The target is a DUF3846 domain-containing protein from Streptomyces.

Target sequence: MSAAFALVLRPDSSFDVIEWRSTGDTLNTLYREIDCTSIAVVDLSSEVSMWLDDEGMFKNSPVNIPALTLYAISAPVHQPYHGTAVFTGGPDARGDTTGLTLDQCRALLKLAGINAPTVPAPRAN

Starting minibinder: LPNLSPRQRRALRKLLEIPEEYYYPPPYGPPKYFNVKGLPRPPGPPGTYRRFRPKNDPRNRPYPPPDDDDGDYYMEEYPPPPR

Predicted starting complex, target first:
């Protein structure tokens, strides 16, 4: 299975599965999808990273309950996380951010409590 | 499929009951500072938080940057929350 995707997860529980290539324009993809100028990443496991607006709280962006639910599986909850979140794979041996498989995207949606009875068609980013 | 532990569920519920203005990010210890060329990073324990800002970003002032001139970004790395 190809690990060539990322999951965009929004505070209103809407989502997109997007293409993700570790050799592509990943930083600009994150800025566009998250709508931010200061990016942060949280390690959830060796296989999953969560990207978000580092200034989401200061901007009064809505709390992302679905993303916080996924974080809570992996680490102690200590603060809310705000705005759009992008989930990717973990770093590879070179430290570059890998993608997720479609099965991983489905699993994350299920764990976040999002009803997605069909796999959405991935979109280009 | 992974499930939330009872401790995780209690913590999540508690945060969701407190108004957002009370959640201003707490420090878990001093950050480590790095100069980096892009987003490459080593893996960290679950909950490790990293911020990336371009070196020319005005939000970096007046905090002095590390004396390493080869990267395009400052990265700040915060340890994960205590268990």
């Amino acid at each position: 299975m190809s690990a060539a995707f990322a999951l965009v997860l929004r505070p209103d529980s809407s989502f997109d599965v997007i293409e993700w290539r570790s050799t592509g324009d990943t930083l600009n993809t994150l800025y566009r999808e998250i709508d931010c100028t200061s990016i942060a990443v949280v390690d959830l496991s060796s296989e999953v990273s969560m990207w978000l607006d580092d200034e989401g709280m200061f901007k009064n962006s809505p709390v992302n309950i679905p993303a916080l639910t996924l974080y809570a599986i992996s680490a102690p909850v200590h603060q809310p996380y705000h705005g759009t979140a992008v989930f990717t794979g973990g770093p590879d041996a070179r430290g570059d951010t890998t993608g997720l498989t479609l099965d991983q995207c489905r699993a994350l949606l299920k764990l976040a409590g999002i009803n997605a009875p069909t796999v959405p068609a991935p979109r280009a980013n | 499929l992974p499930n939330l532990s009872p401790r995780q569920r209690r913590a999540l519920r508690k945060l969701l009951e407190i108004p957002e203005e009370y959640y201003y990010p707490p420090p878990y210890g001093p950050p480590k500072y790095f100069n980096v060329k892009g987003l490459p990073r080593p893996p960290g324990p679950p909950g490790t938080y990293r911020r990336f800002r371009p070196k020319n970003d005005p939000r970096n002032r007046p905090y002095p940057p590390p004396d390493d001139d080869d990267g395009d970004y400052y990265m700040e790395e915060y340890p994960p929350p205590p268990r």

All structures and binding effects described here come from computer predictions, not bench experiments.

## Round 1: Position 45

What does p.Pro45Tyr do to a binder loop where proline only grazes target Asp43? It is predicted to diminish binding, so the starting design remains the incumbent. Tyrosine makes the same glancing contact, suggesting that proline's value lies in shaping the loop.

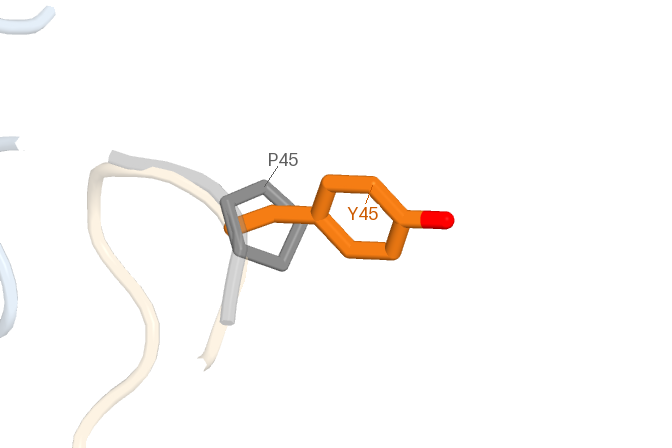
The p.Pro45Tyr site, with the old side chain gray and the new one orange; target residues, blue in close-ups, are too distant to appear. Each close-up shows one of several predicted models, with close polar atoms joined by dashes; the discussion ignores those that don't recur across predictions.

## Round 2: The first residue

Does p.Leu1Ile matter, given that the binder's first residue has no lasting contact with the target? The score hardly moves, and the incumbent stays. Isoleucine finds no steady partner either.

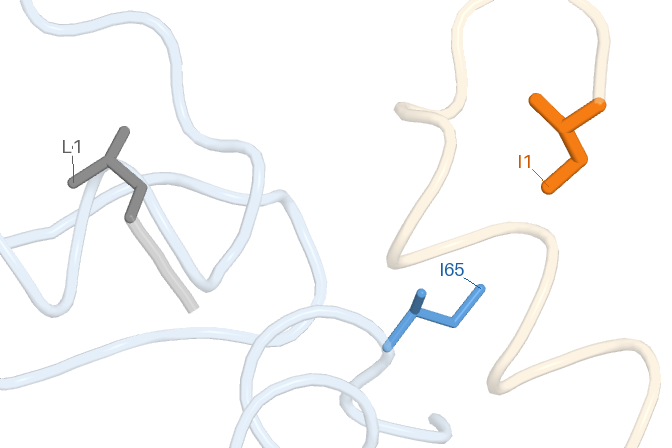
The p.Leu1Ile site near target Ile65, with the old binder overlaid on the new pose.

## Round 3: Glycine and proline

In the binder's loops, Gly44 hydrogen-bonds through its backbone to target Asp43, and Pro81 rests against target Pro76 and His78. What follows from p.Gly44Leu with p.Pro81Arg?

The pair is predicted to diminish binding sharply and is dropped. The binder can no longer be placed with confidence. Glycine and proline both favor distinctive backbone shapes, so either replacement might distort a loop.

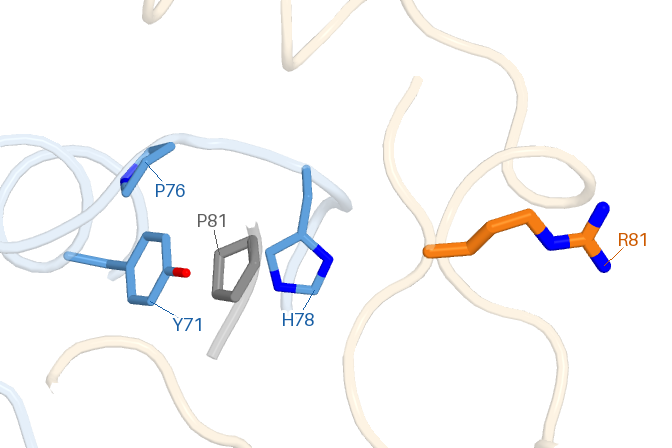
The p.Pro81Arg site, overlaid on the earlier pose, with target Tyr71, Pro76 and His78.

## Round 4: Positions 4 and 53

Binder loop residue Leu4 touches target Ala72. Arg53, on the binder's second strand, hydrogen-bonds to target Ser38 and forms salt bridges with target Asp54 and Glu55. How do p.Leu4Met and p.Arg53Glu fare together?

The variant is far inferior by the score and is discarded. No reliable pose emerges. Repulsion between the new glutamate and the two target acids is plausible, though the methionine may contribute.

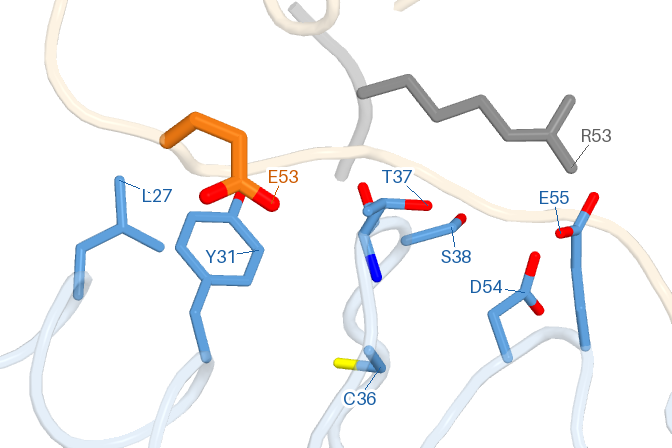
The p.Arg53Glu site, overlaid on the earlier pose, with target residues including Ser38, Asp54 and Glu55.

## Round 5: Two aspartates

Binder Glu20 lies against target His82. Binder Arg41 reaches several target residues, touching Val41 and Pro91, pairing with Asp43, and hydrogen-bonding to Ser49, Thr97 and, backbone to backbone, Gly95. What if these loop positions receive p.Glu20Asp and p.Arg41Asp?

Binding is predicted to diminish, and neither mutation is kept. Asp20 has no stable contact, while Asp41 merely brushes target Pro91 and Gly95. Losing arginine's network is the likelier cause, but the pairing leaves that open.

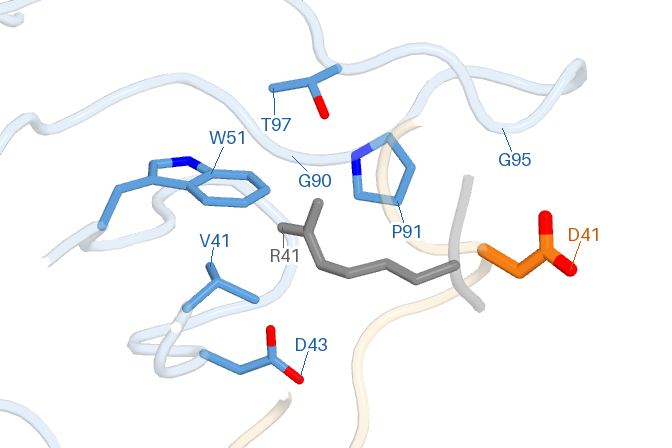
The p.Arg41Asp site, with target residues including Val41, Asp43, Pro91 and Gly95.

## Round 6: Positions 13 and 40

Arg13 in the binder's helix has no regular target partner, and binder loop residue Pro40 sits against target Gly95. What comes of p.Arg13Glu plus p.Pro40Lys?

Together they are predicted to boost binding, and both enter the incumbent. Lys40 retains the contact and adds a salt bridge to target Asp96, while Glu13 stays off the interface. The new charge pair probably explains the gain, although neither mutation is tested alone.

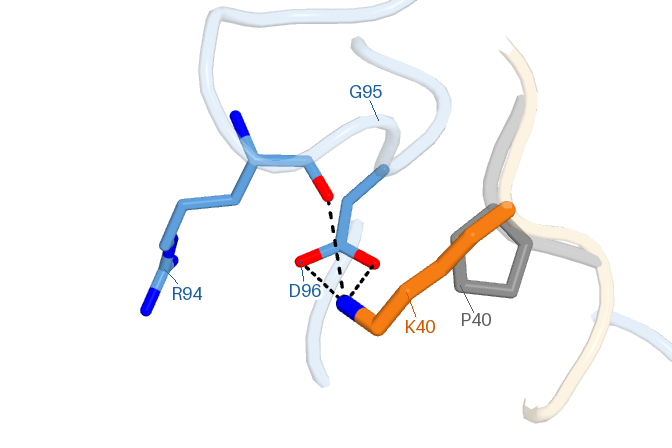
The p.Pro40Lys site beside target Arg94, Gly95 and Asp96.

## Round 7: A ring at 53

How does the binder respond to p.Arg53Phe, which replaces the arginine linked to target Ser38, Asp54 and Glu55? By the score it is far inferior, so arginine stays.

Phe53 only skims target Tyr31. Binder Arg59 also loses its bonds to target Glu55 and the Thr37 backbone, and binder Tyr28 leaves target His78. This acidic patch appears to need a positive, hydrogen-bonding partner, which also fits round 4.

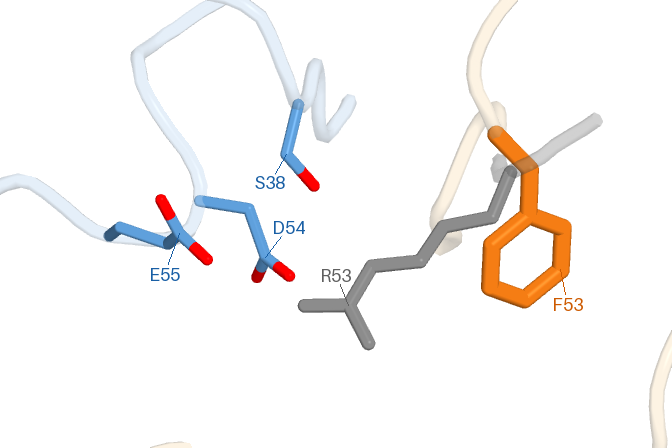
The p.Arg53Phe site with target Ser38, Asp54 and Glu55.

## Round 8: Alanine in the helix

Binder Leu15 leans on target Val77, His78 and Gln79. What does trimming it with p.Leu15Ala do?

Predicted binding is essentially unchanged, and the incumbent keeps leucine. Alanine still reaches target Val77 and Gln79. New contacts from binder Asn3 and Glu20, to target Lys110 and Met57 respectively, may offset the lost bulk.

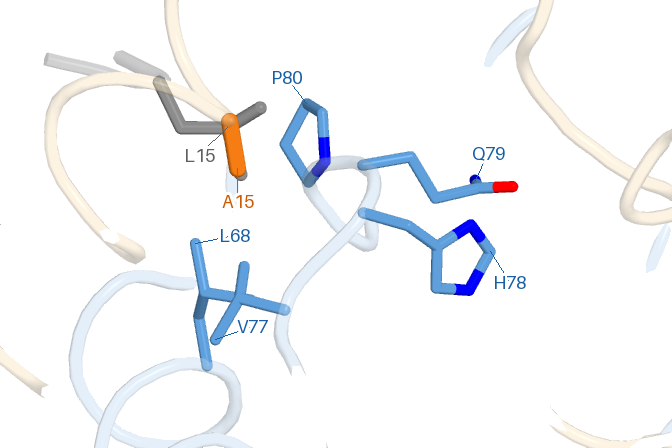
The p.Leu15Ala site with target Leu68 and Val77 through Pro80.

## Round 9: Position 62

Binder loop residue Pro62 makes no persistent target contact. Does p.Pro62Gly make a difference?

It is superior by the score and joins the incumbent. Glycine has no steady contact either, but elsewhere binder Arg7 gains target Leu111, and binder Gln8 gains target Ile65 and Ala112. Contacts with target Leu68 and Tyr81, from binder Leu12 and Tyr49, disappear. Added flexibility might let the binder settle differently, though no local contact explains the gain.

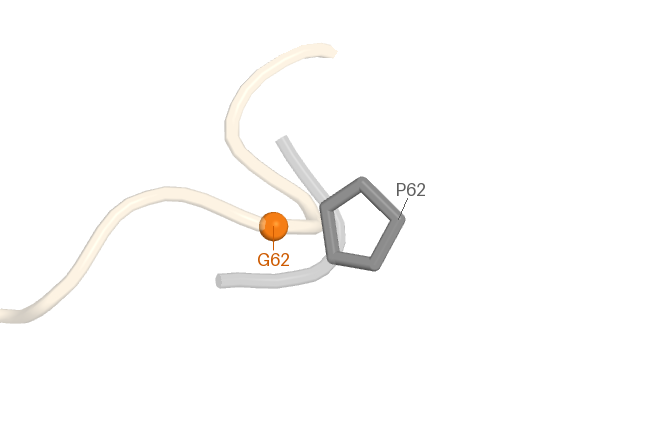
The p.Pro62Gly site, with no target residue near enough to draw.

## Round 10: A ring at 50

Binder strand residue Arg50 meets target Val41 through both packing and a backbone hydrogen bond, and forms a salt bridge with target Asp43. What happens with p.Arg50Phe?

The mutation is predicted to diminish binding and is set aside. Phenylalanine preserves both Val41 interactions but cannot supply the salt bridge. Binder Arg41, Pro43 and Gly44 each lose a contact too, suggesting that the bridge helps seat their loop.

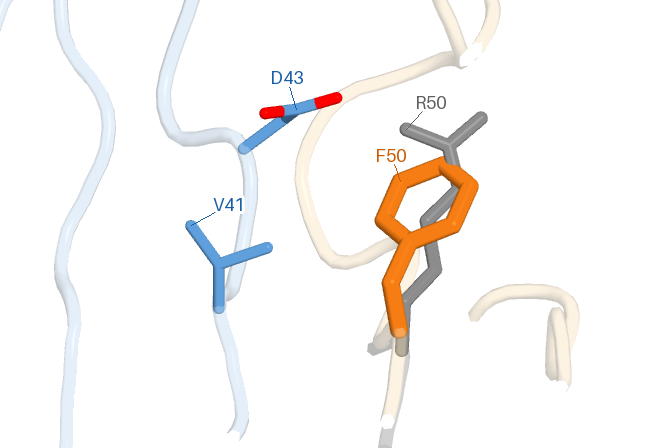
The p.Arg50Phe site with target Val41 and Asp43.

## Round 11: Helix neighbors

Binder Arg7 touches target Ile73 and Leu111, while binder Gln8 touches target Ile65 and Thr69 and hydrogen-bonds to the target's Ala112 backbone. Where do p.Arg7Pro and p.Gln8Met lead?

They roughly tie with the incumbent, which stays. Pro7 makes only faint contacts, Met8 settles against target Ile65, Pro66 and Ile114, and binder Ser5 takes over the bond to Ala112. Gains and losses seem to cancel.

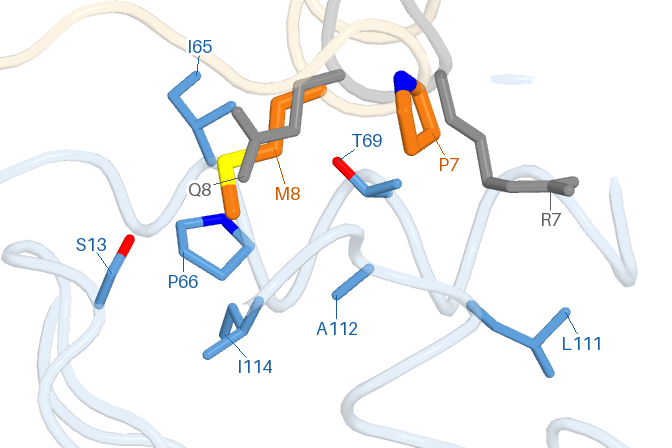
The p.Arg7Pro and p.Gln8Met sites, with target residues including Ile65, Pro66, Leu111 and Ala112.

## Round 12: Two loop prolines

What about p.Pro43Val with p.Pro81Glu, where binder Pro43 contacts target Pro91, and binder Pro81 contacts target Pro76 and His78? The combination is inferior by the score and is not retained.

Val43 adds target Ser46, and Glu81 hydrogen-bonds to target His78 but loses Pro76. Binder Arg7 and Gln8 also shed contacts. Those losses, or looser loops, may outweigh the additions, and neither mutation can be singled out.

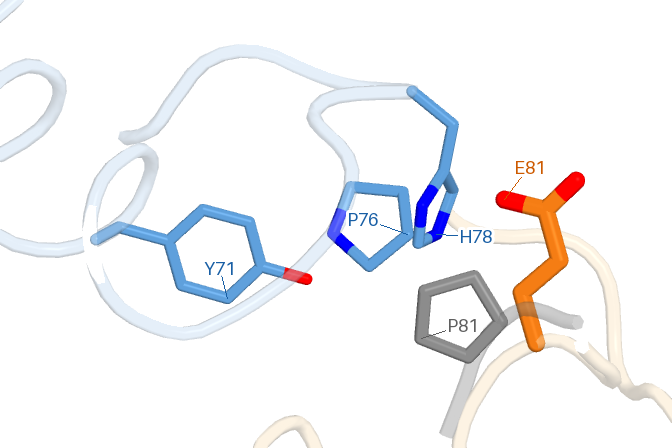
The p.Pro81Glu site with target Tyr71, Pro76 and His78.

## Round 13: Positions 18 and 41

Binder loop residue Ile18 rests on target Val77 and His78, and binder Arg41 holds its network around target Asp43. How do p.Ile18Pro and p.Arg41Leu compare?

They are predicted to diminish binding greatly, leaving the incumbent in place. Pro18 has no steady contact, and the helix contacts rearrange. Leu41 keeps the packing and backbone bond but forfeits the polar links to target Asp43, Ser49 and Thr97. Packing alone may be insufficient, but the milder drop with aspartate in round 5 suggests Pro18 also contributes.

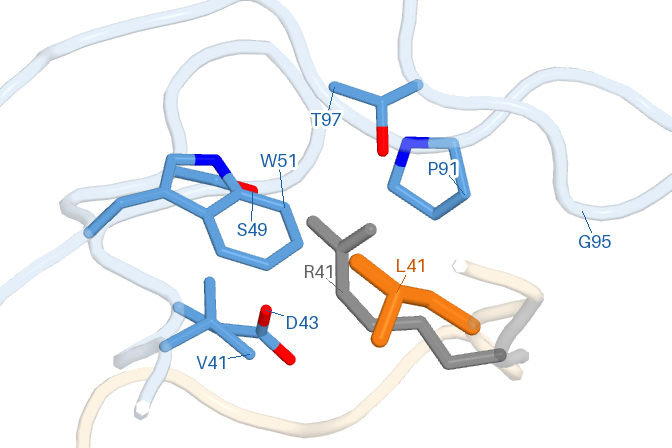
The p.Arg41Leu site, with target residues including Asp43, Ser49, Trp51 and Thr97.

## Round 14: Position 14

Binder helix residue Lys14 lies against target Val77. Does p.Lys14Arg shift anything?

The score is about level, so lysine remains. Arginine makes the same contact, presumably because either side chain offers valine a stretch of hydrocarbon.

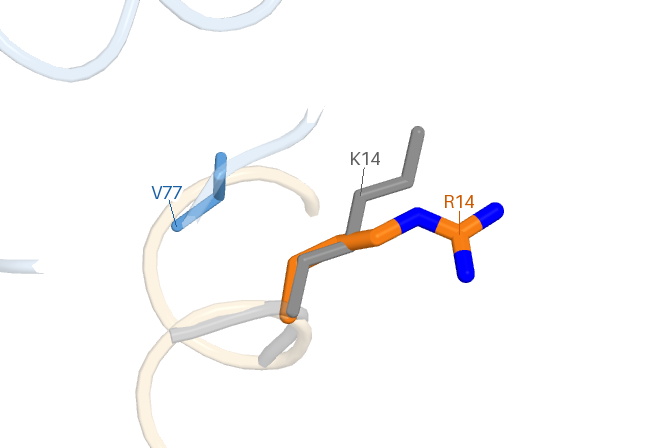
The p.Lys14Arg site beside target Val77.

## Round 15: Positions 7 and 50

Binder Arg7 contacts target Ile73 and Leu111, and binder Arg50 engages target Val41 and Asp43. What results from p.Arg7His with p.Arg50Tyr?

This variant is far inferior by the score and goes no further. His7 keeps only Ile73. Tyr50, like phenylalanine before it, loses the salt bridge, and the same loop contacts vanish. That repetition supports a role for the charge, while the steeper fall could reflect either mutation.

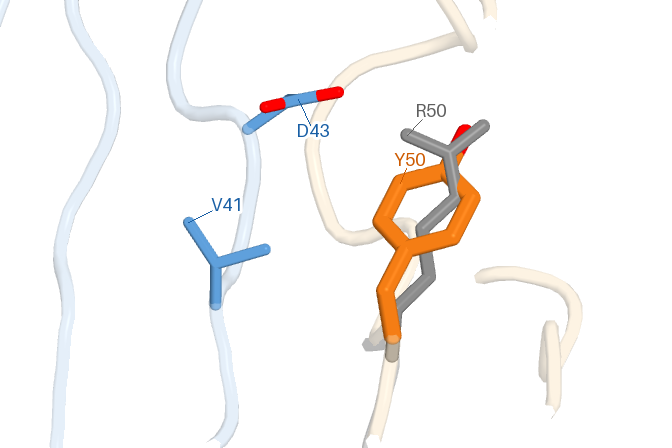
The p.Arg50Tyr site with target Val41 and Asp43.

## Round 16: Glutamate in the helix

Binder Leu15 now nestles among target Leu68, Val77, Gln79 and Pro80. What does p.Leu15Glu bring?

It is predicted to diminish binding, and leucine is retained. Glu15 finds no lasting partner, and binder Arg7 and Gln8 lose packing contacts. Since alanine is tolerated, the likely problem is placing a charge against a largely nonpolar patch.

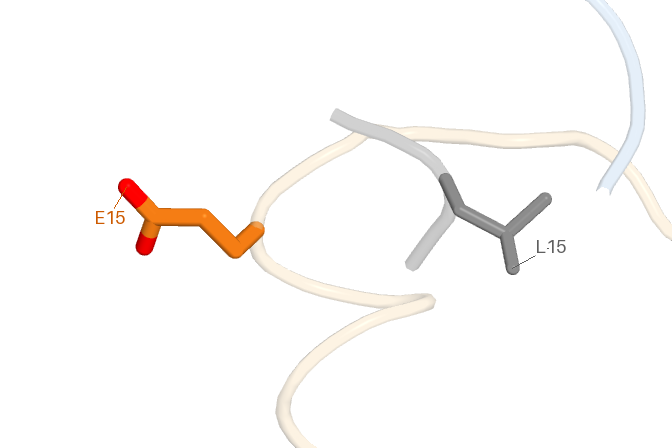
The p.Leu15Glu site, with the old binder overlaid on the new pose and no target residue close enough to draw.

## What the predictions favor

The best design carries p.Arg13Glu, p.Pro40Lys and p.Pro62Gly, and is far superior to the start by the score, with a confidently modelled interface.

Final sequence: LPNLSPRQRRALEKLLEIPEEYYYPPPYGPPKYFNVKGLKRPPGPPGTYRRFRPKNDPRNRGYPPPDDDDGDYYMEEYPPPPR

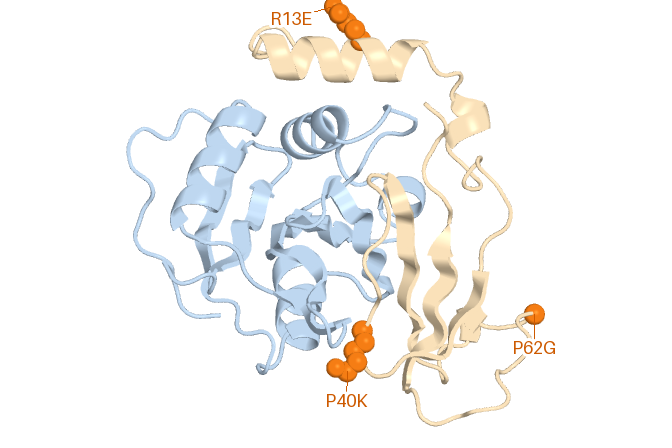
The whole final complex, with the target pale blue, the binder pale orange and side chains that differ from the start as orange spheres.

The predictions favor a binder strand, residues 47 to 53, that pairs with the target's backbone at Ile39, Val41 and Asp43, with positive side chains meeting the nearby acids. The clearest cases are binder Arg53 against target Asp54 and Glu55, and binder Arg50 against target Asp43. Paired mutations also point to binder Arg41 and Lys40, facing target Asp43 and Asp96 respectively.

Elsewhere on the binder, the predictions favor a nonpolar residue at 15, proline at 45 and glycine at 62. More tentatively, they support keeping Ile18, Pro43, Gly44 and Pro81. They argue against putting an acid at 15 and, above all, against trading the salt-bridging arginines for acidic or hydrophobic side chains.